Side-chain replacements in a minibinder for a flavodoxin-like protein

The target is a flavodoxin-like domain-containing protein from Caldimicrobium sp.

Target sequence: MQKAEVFYFSYTGTCRKIAKFLSKELNLPLKEIISLSLPYLVWLTLSFIPSLGIPAKTSIPETKNLILVFPKWTFNCPPITYFYMICKRRKIKLKKILLIISYGGFREAPYAEGYAKKFKEFADEVDVFLIKRKSTEEKLPLLKEWIRKHLEA

Starting binder sequence: QLSAEEREEAVRHQASEDLQIGLDPDYMGVSPDVAEEIVDALAAHPFFKDDDDFQLIIRVAREVIEERRRR

Structure prediction before any mutation:
Amino acid sequence: MQKAEVFYFSYTGTCRKIAKFLSKELNLPLKEIISLSLPYLVWLTLSFIPSLGIPAKTSIPETKNLILVFPKWTFNCPPITYFYMICKRRKIKLKKILLIISYGGFREAPYAEGYAKKFKEFADEVDVFLIKRKSTEEKLPLLKEWIRKHLEA
Amino acid sequence: QLSAEEREEAVRHQASEDLQIGLDPDYMGVSPDVAEEIVDALAAHPFFKDDDDFQLIIRVAREVIEERRRR
């Protein structure tokens, strides 16, 4: 399997659980994107602003393949949009990025397509795995094998 | 593909979950009064006025806020 890094943003812990599982099972480095400590409703309000990035503490990818785990909020996840902006500003070039998006119930496809377009600006390949929050535990084995297939040497 | 009824239920579930988290002290939840001010400000915004999903989100949010006040 090709070398990769797992980056994640998580507010309620679901994405952290997913990212930790992938890091352990695939033996990959794990790095957190750490947002400002704001009330959840403040983040949800800000998520109505498309393409808004809000500064977060994050490392920079050091490998050519990136696994990025984050939640679907209404229209935007500002810490992830910020991460995209930093990668673009630092002129990061990726071979593959795998977007793992945890969602609750609606408009997940357009949300994923929007982030796929953003990351395609500096990645050769972008693929998305949408994981419904209530089915997370059930889907983890499928997600693991999906990643192995996409990162075959 | 979701039916219209399934889509409405999905929107209701997401909105309810988001508001329950937003009012939960374990996640720096705000008071029902503060939550209502935020919801009212969003509801007044003209960009989403004709969006059926947004209107349902606002309605559910108000229901959750009122339920929390009764606790």

Every structure and binding change described here is a computational prediction, not an observation.

Suppose the parent, meaning the best binder so far, acquires Val11Thr. Which direction would binding move?

Result: Downward, the prediction says. Val11, in the binder's first helix, rests against target Phe106. Threonine is similar in size but trades a methyl group for a hydroxyl, which probably suits an aromatic face less well. The variant has no reliable docked position, and the parent keeps valine.

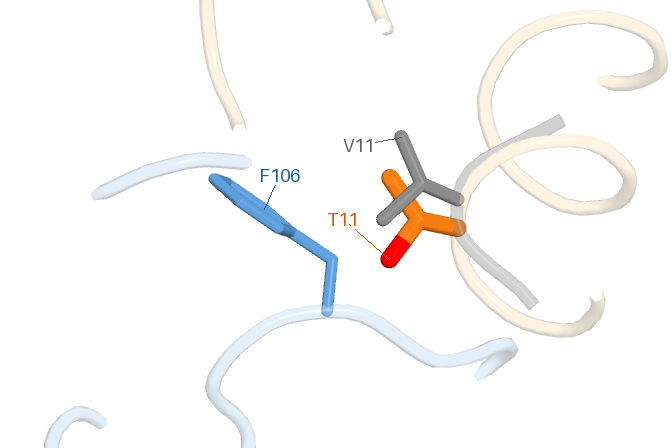
Val11Thr beside target Phe106, with the old side chain in gray, the new one in orange and target residues in blue. In every panel, a dashed line is a polar contact in that particular model; some don't hold up in repeat predictions, and the text doesn't count them.

What would you expect if Arg7Tyr/Gly22His were applied to the binder?

Result: Expect weaker binding. In the first helix, Arg7 lies near the like charge of target Arg107, while Gly22 just grazes target Tyr40 and Leu41. Removing a repulsion sounds helpful, but histidine may crowd a spot where glycine fits. With no dependable model of the complex, neither replacement can be singled out, and both are dropped.

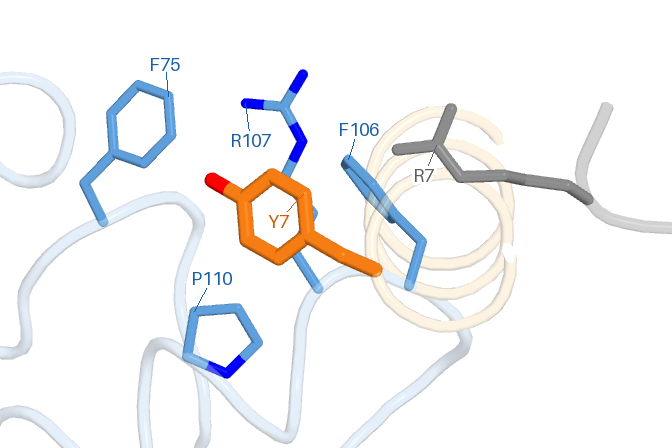
Arg7Tyr laid onto the parent's pose, near target Phe106 and Arg107.

Does Ile21Gln weaken or strengthen the binder's grip?

Result: It is predicted to weaken it. Ile21, in the first helix, nestles against target Thr12 and Tyr40. Glutamine may fail to reproduce that packing, though the variant's placement is too uncertain to tell. Isoleucine stays.

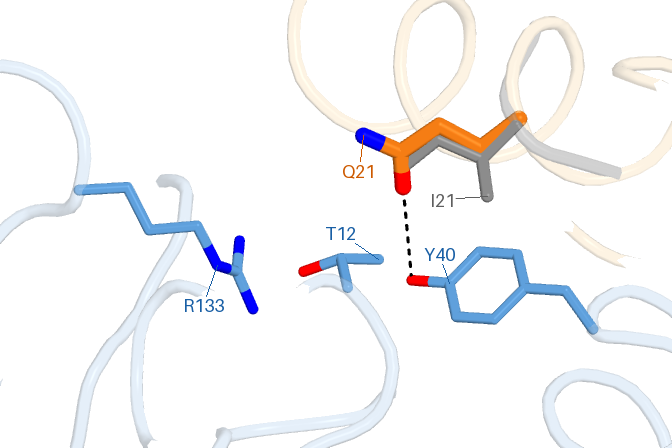
Ile21Gln with target Thr12, Tyr40 and Arg133.

Up, down or flat: how does Leu19Tyr affect binding?

Result: Up, as computed. Leu19 in the first helix touches target Leu41, and tyrosine reaches both Leu41 and Leu44. Its broad ring probably covers more of this greasy, helical stretch of the target. Although binder Val30 loses contact with target Pro39, the variant becomes the parent.

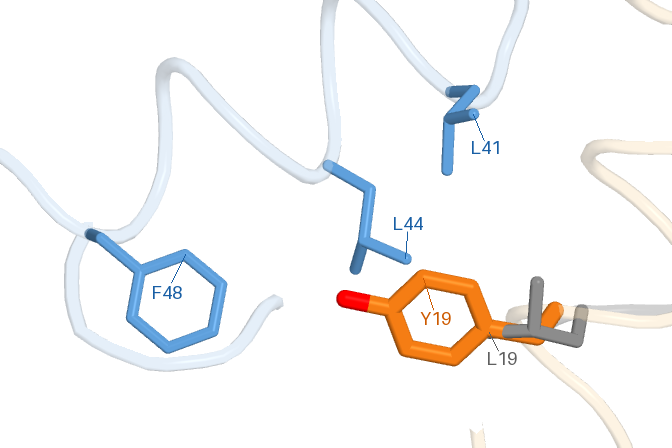
Leu19Tyr with target Leu41, Leu44 and Phe48.

Is the interaction likely to be reinforced by Phe48Tyr/Phe54Asn?

Result: No, it is predicted to be badly undermined. The binder's Phe48, in a loop, lies against the target's own Phe48 and Phe75, and binder Phe54, in the third helix, also meets target Phe48. Both replacements add polarity to this aromatic cluster, and asparagine removes a ring as well. No trustworthy pose emerges, and this trial alone cannot divide the blame. The pair is discarded.

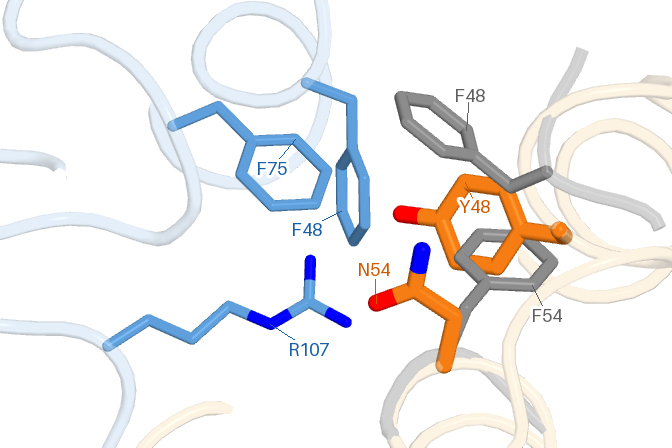
Phe48Tyr/Phe54Asn laid onto the parent's pose, near target Phe48, Phe75 and Arg107.

Would Ile21Arg tighten or loosen the grip on the target?

Result: Loosen it greatly, according to the prediction. Isoleucine's compact contact with target Thr12 and Tyr40 gives way to a long, positively charged side chain in the neighborhood of target Arg133. Repulsion could contribute in this parent, but without a credible docked structure that is only a guess. The parent is unchanged.

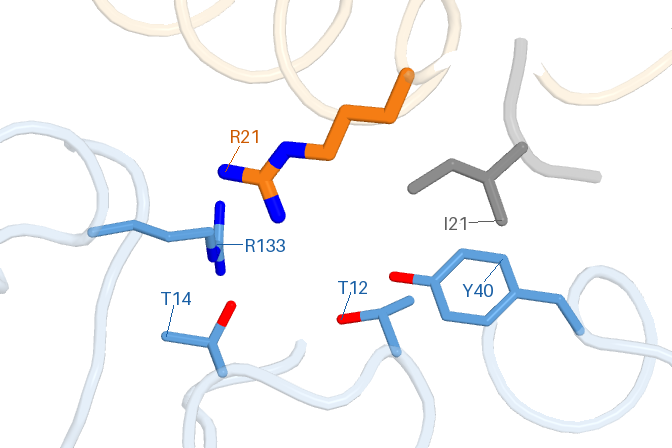
Ile21Arg laid onto the parent's pose, near target Thr12, Tyr40 and Arg133.

If the parent acquires Asp18Gln, which way does binding move?

Result: Probably nowhere; the prediction stays about flat. Asp18, in the first helix, hydrogen-bonds to target Tyr40 and sits against Tyr40 and Leu44. Glutamine keeps the packing and loses the bond, suggesting that neither the bond nor the negative charge is essential. Aspartate is retained.

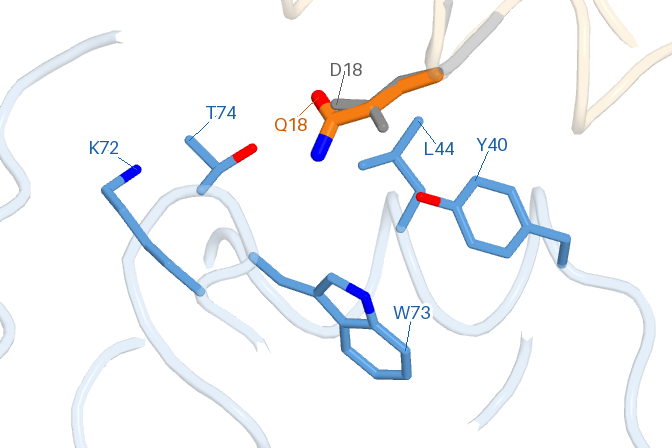
Asp18Gln with target Tyr40, Leu44 and Thr74.

What would you expect from Tyr19Gly?

Result: Expect much weaker binding. Glycine removes the ring that covers target Leu41 and Leu44, and its flexibility tends to destabilize helices. The variant cannot be placed with confidence. Tyrosine, leucine and glycine fare in order of size here, which suggests that hydrophobic coverage matters. Tyr19 stays.

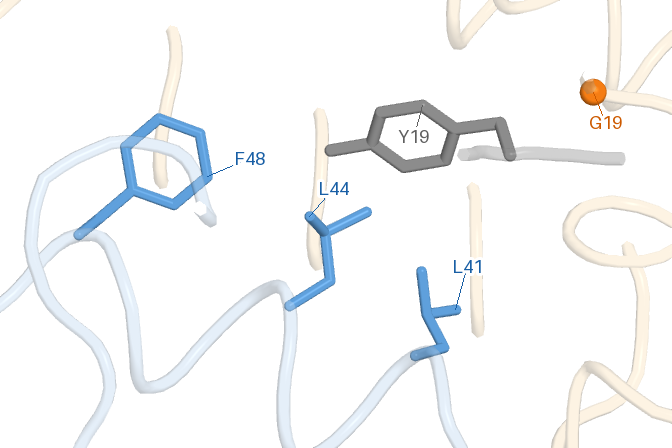
Tyr19Gly laid onto the parent's pose, near target Leu41, Leu44 and Phe48.

Does Phe48Tyr on its own weaken or strengthen the grip?

Result: It strengthens the predicted grip. The binder's ring still lies against target Phe48 and Phe75, and the added hydroxyl hydrogen-bonds to the backbone of target Phe48, a plausible source of the gain. Elsewhere, binder Gln14 gains a bond to the backbone of target Phe106, while binder Asp18 and Met28 stop packing against target Tyr40 and Ser37, respectively. Tyr48 is carried forward. Its success points to Phe54Asn as the likely trouble in the earlier pair.

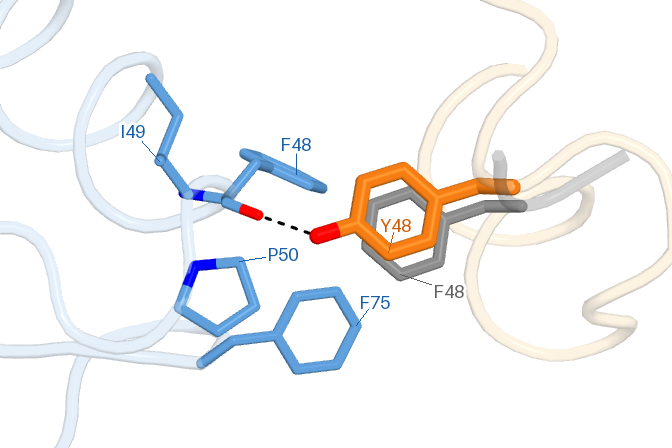
Phe48Tyr with target Phe48, Pro50 and Phe75.

Up, down or flat: what does Tyr27Phe do to binding?

Result: Down, in the model. Tyr27, in the loop after the first helix, lies against target Tyr11 and Thr12, and its backbone hydrogen-bonds to that of target Tyr40. Phenylalanine keeps the packing but loses the backbone bond, while binder Asp18 regains its packing on Tyr40. The missing hydroxyl had no evident partner, so the contacts do not fully explain the decline. Tyr27 remains.

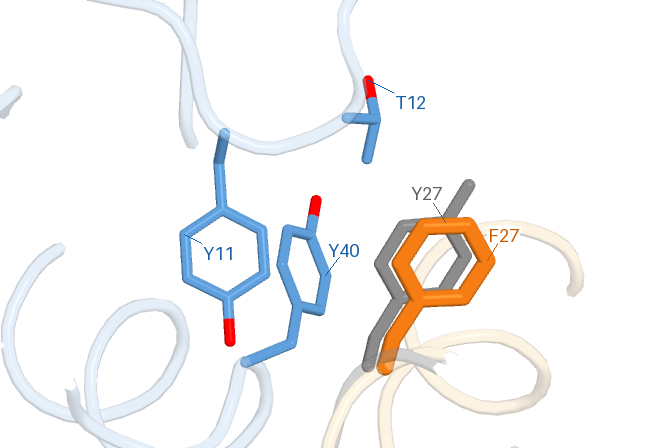
Tyr27Phe with target Tyr11, Thr12 and Tyr40.

Is Asp26Lys/Ile38Tyr likely to reinforce the interaction?

Result: Yes, it is predicted to be reinforced. Binder position 26, in a loop, makes no lasting target contact as either aspartate or lysine. In the second helix, Ile38 touches target Leu41 and Thr45, and tyrosine extends that contact to Val42. Binder Val30 and Ala35 also settle against target Leu41, and binder Tyr27 gains a backbone hydrogen bond to target Tyr11. Wider hydrophobic coverage is a reasonable explanation, but the credit belongs to the pair, and both replacements enter the parent.

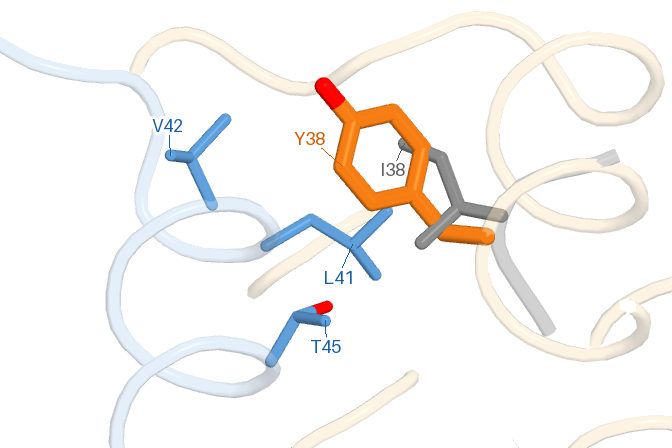
Ile38Tyr with target Leu41, Val42 and Thr45.

Would Met28Gly tighten or loosen the grip?

Result: Neither, by the computed estimate. Met28, in a binder loop, leans on target Leu38 and Pro39. Glycine only brushes Pro39, and binder Ala35 slips away from target Leu41. These contacts apparently contribute little. With nothing gained, the parent keeps methionine.

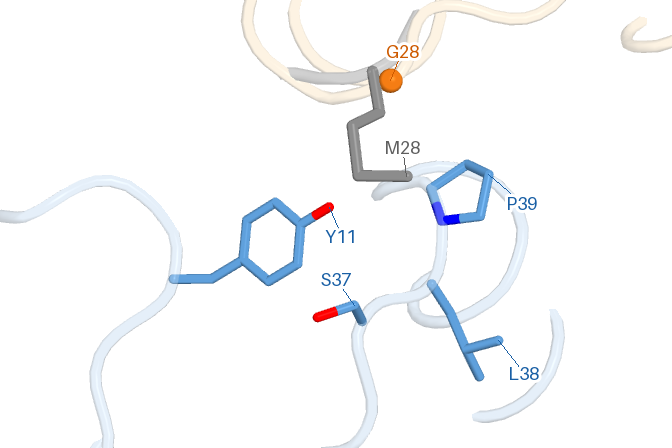
Met28Gly with target Ser37, Leu38 and Pro39.

Imagine the parent acquiring Gln14Asn/Tyr27Trp. Where does binding go?

Result: Most likely it stays about level in the prediction. Gln14, in the first helix, touches target Gly104 and Phe106 and hydrogen-bonds to the backbone of Gly105; the shorter asparagine keeps only the Phe106 contact. Tryptophan at binder position 27 preserves the packing on target Tyr11 and Thr12 and the backbone bond to Tyr11, but loses the one to Tyr40. The larger ring might offset these losses, or they may simply be cheap. Neither replacement is kept.

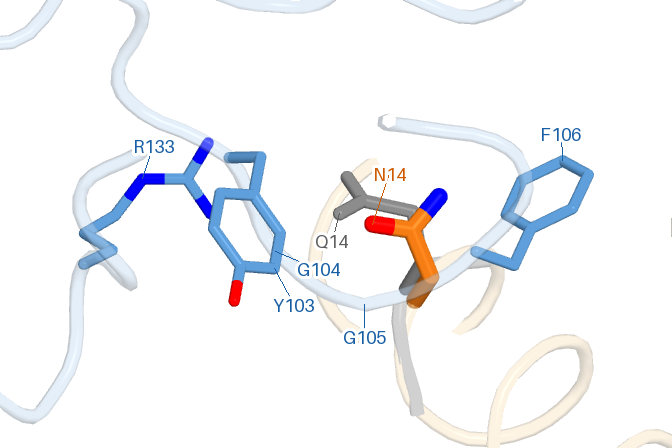
Gln14Asn with target Gly104, Gly105 and Phe106.

What would you expect if Tyr38Met were applied?

Result: Expect roughly unchanged binding. Methionine still reaches target Leu41 and Val42, although it gives up Thr45, and binder Ala35 loses touch with Leu41. A flexible hydrophobic chain seems to serve about as well as a ring here. Tyr38 stays in the parent.

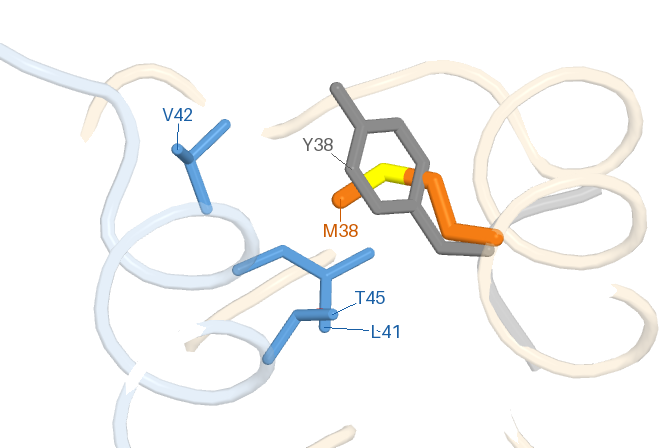
Tyr38Met with target Leu41, Val42 and Thr45.

In the present parent, does Ile21Arg weaken or strengthen the grip?

Result: It strengthens it, as modelled. Arginine packs against target Thr12 and Tyr40 as isoleucine did, despite lying near the like charge of target Arg133. Binder Gln14 trades its bond to the target's Gly105 backbone for one to Arg133, and binder Asp18 packs against Tyr40 again. The same replacement fared very poorly before Phe48Tyr and Asp26Lys/Ile38Tyr were present. Perhaps firmer anchoring elsewhere now lets it be accommodated, though the contacts do not settle the reason. Arg21 is carried forward.

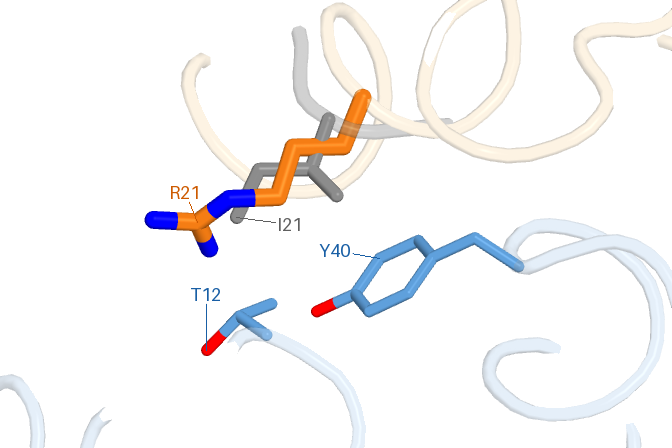
Ile21Arg with target Thr12 and Tyr40.

Up, down or flat: how does Ser3Thr affect binding?

Result: Flat, as far as the prediction shows. Position 3 lies in the loop at the start of the binder, where neither residue holds a contact with the target. An extra methyl group presumably has nothing to act on, and serine is kept.

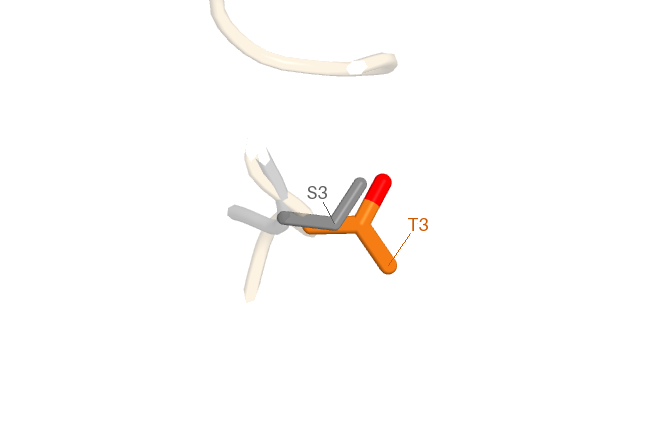
Ser3Thr, with no target residue close enough to be drawn.

Is the interaction likely to be reinforced by Asp18Met?

Result: No, it is predicted to be left much as it is. Methionine keeps the contact with target Leu44 but gives up aspartate's packing and hydrogen bond with Tyr40. Binder Arg21 now bonds to Tyr40 instead, which may compensate, while binder Gln14 loses its bond to target Arg133 and gains contact with Gly104. The parent retains Asp18.

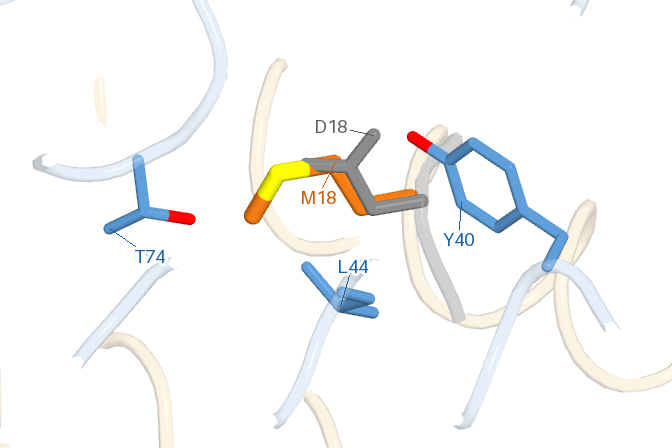
Asp18Met with target Tyr40, Leu44 and Thr74.

The best design overall carries Leu19Tyr/Ile21Arg/Asp26Lys/Ile38Tyr/Phe48Tyr. It is predicted to bind far better than the starting binder, and its interface is modelled with confidence.

Final binder sequence: QLSAEEREEAVRHQASEDYQRGLDPKYMGVSPDVAEEYVDALAAHPFYKDDDDFQLIIRVAREVIEERRRR

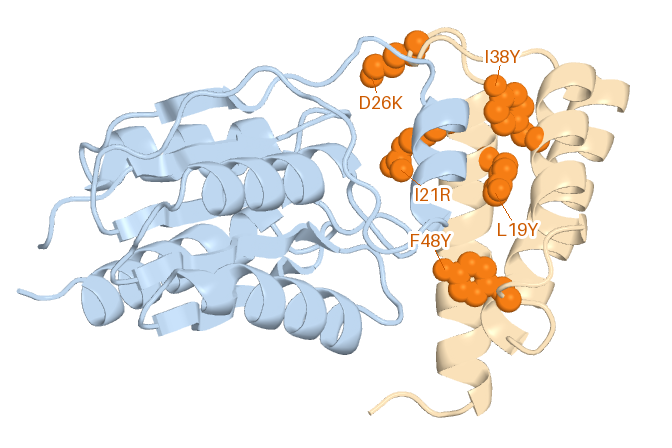
The whole final complex, with the target in pale blue, the binder in pale orange and the side chains that differ from the start as orange spheres.

What, then, does this target want from a binder? The predictions favor broad hydrophobic coverage of its helical surface at Leu41, Val42, Leu44 and Thr45, supplied by tyrosine at binder position 19 and tyrosine or methionine at 38. Around target Phe48 and Phe75 they favor aromatic rings: tyrosine at binder position 48, whose hydroxyl reaches the target backbone, and probably phenylalanine at 54. They also favor the nonpolar binder Val11 against target Phe106, and binder Tyr27 against target Tyr11 and Thr12.

Binder position 21 packs against target Thr12 and Tyr40 and depends on context, with arginine favored over isoleucine only in the later parent. Binder positions 3, 18 and 28 tolerate the replacements tried. Binder Leu42 and Ile57 add hydrophobic contacts, and Asp51 and Asp53 form salt bridges with target Arg107, but their importance is untested.

The predictions argue against glycine at binder position 19, threonine at 11, glutamine at 21, phenylalanine at 27, the Arg7Tyr/Gly22His pair and probably asparagine at 54. In general, they favor keeping the hydrophobic patches covered and judging each replacement in the parent that will carry it.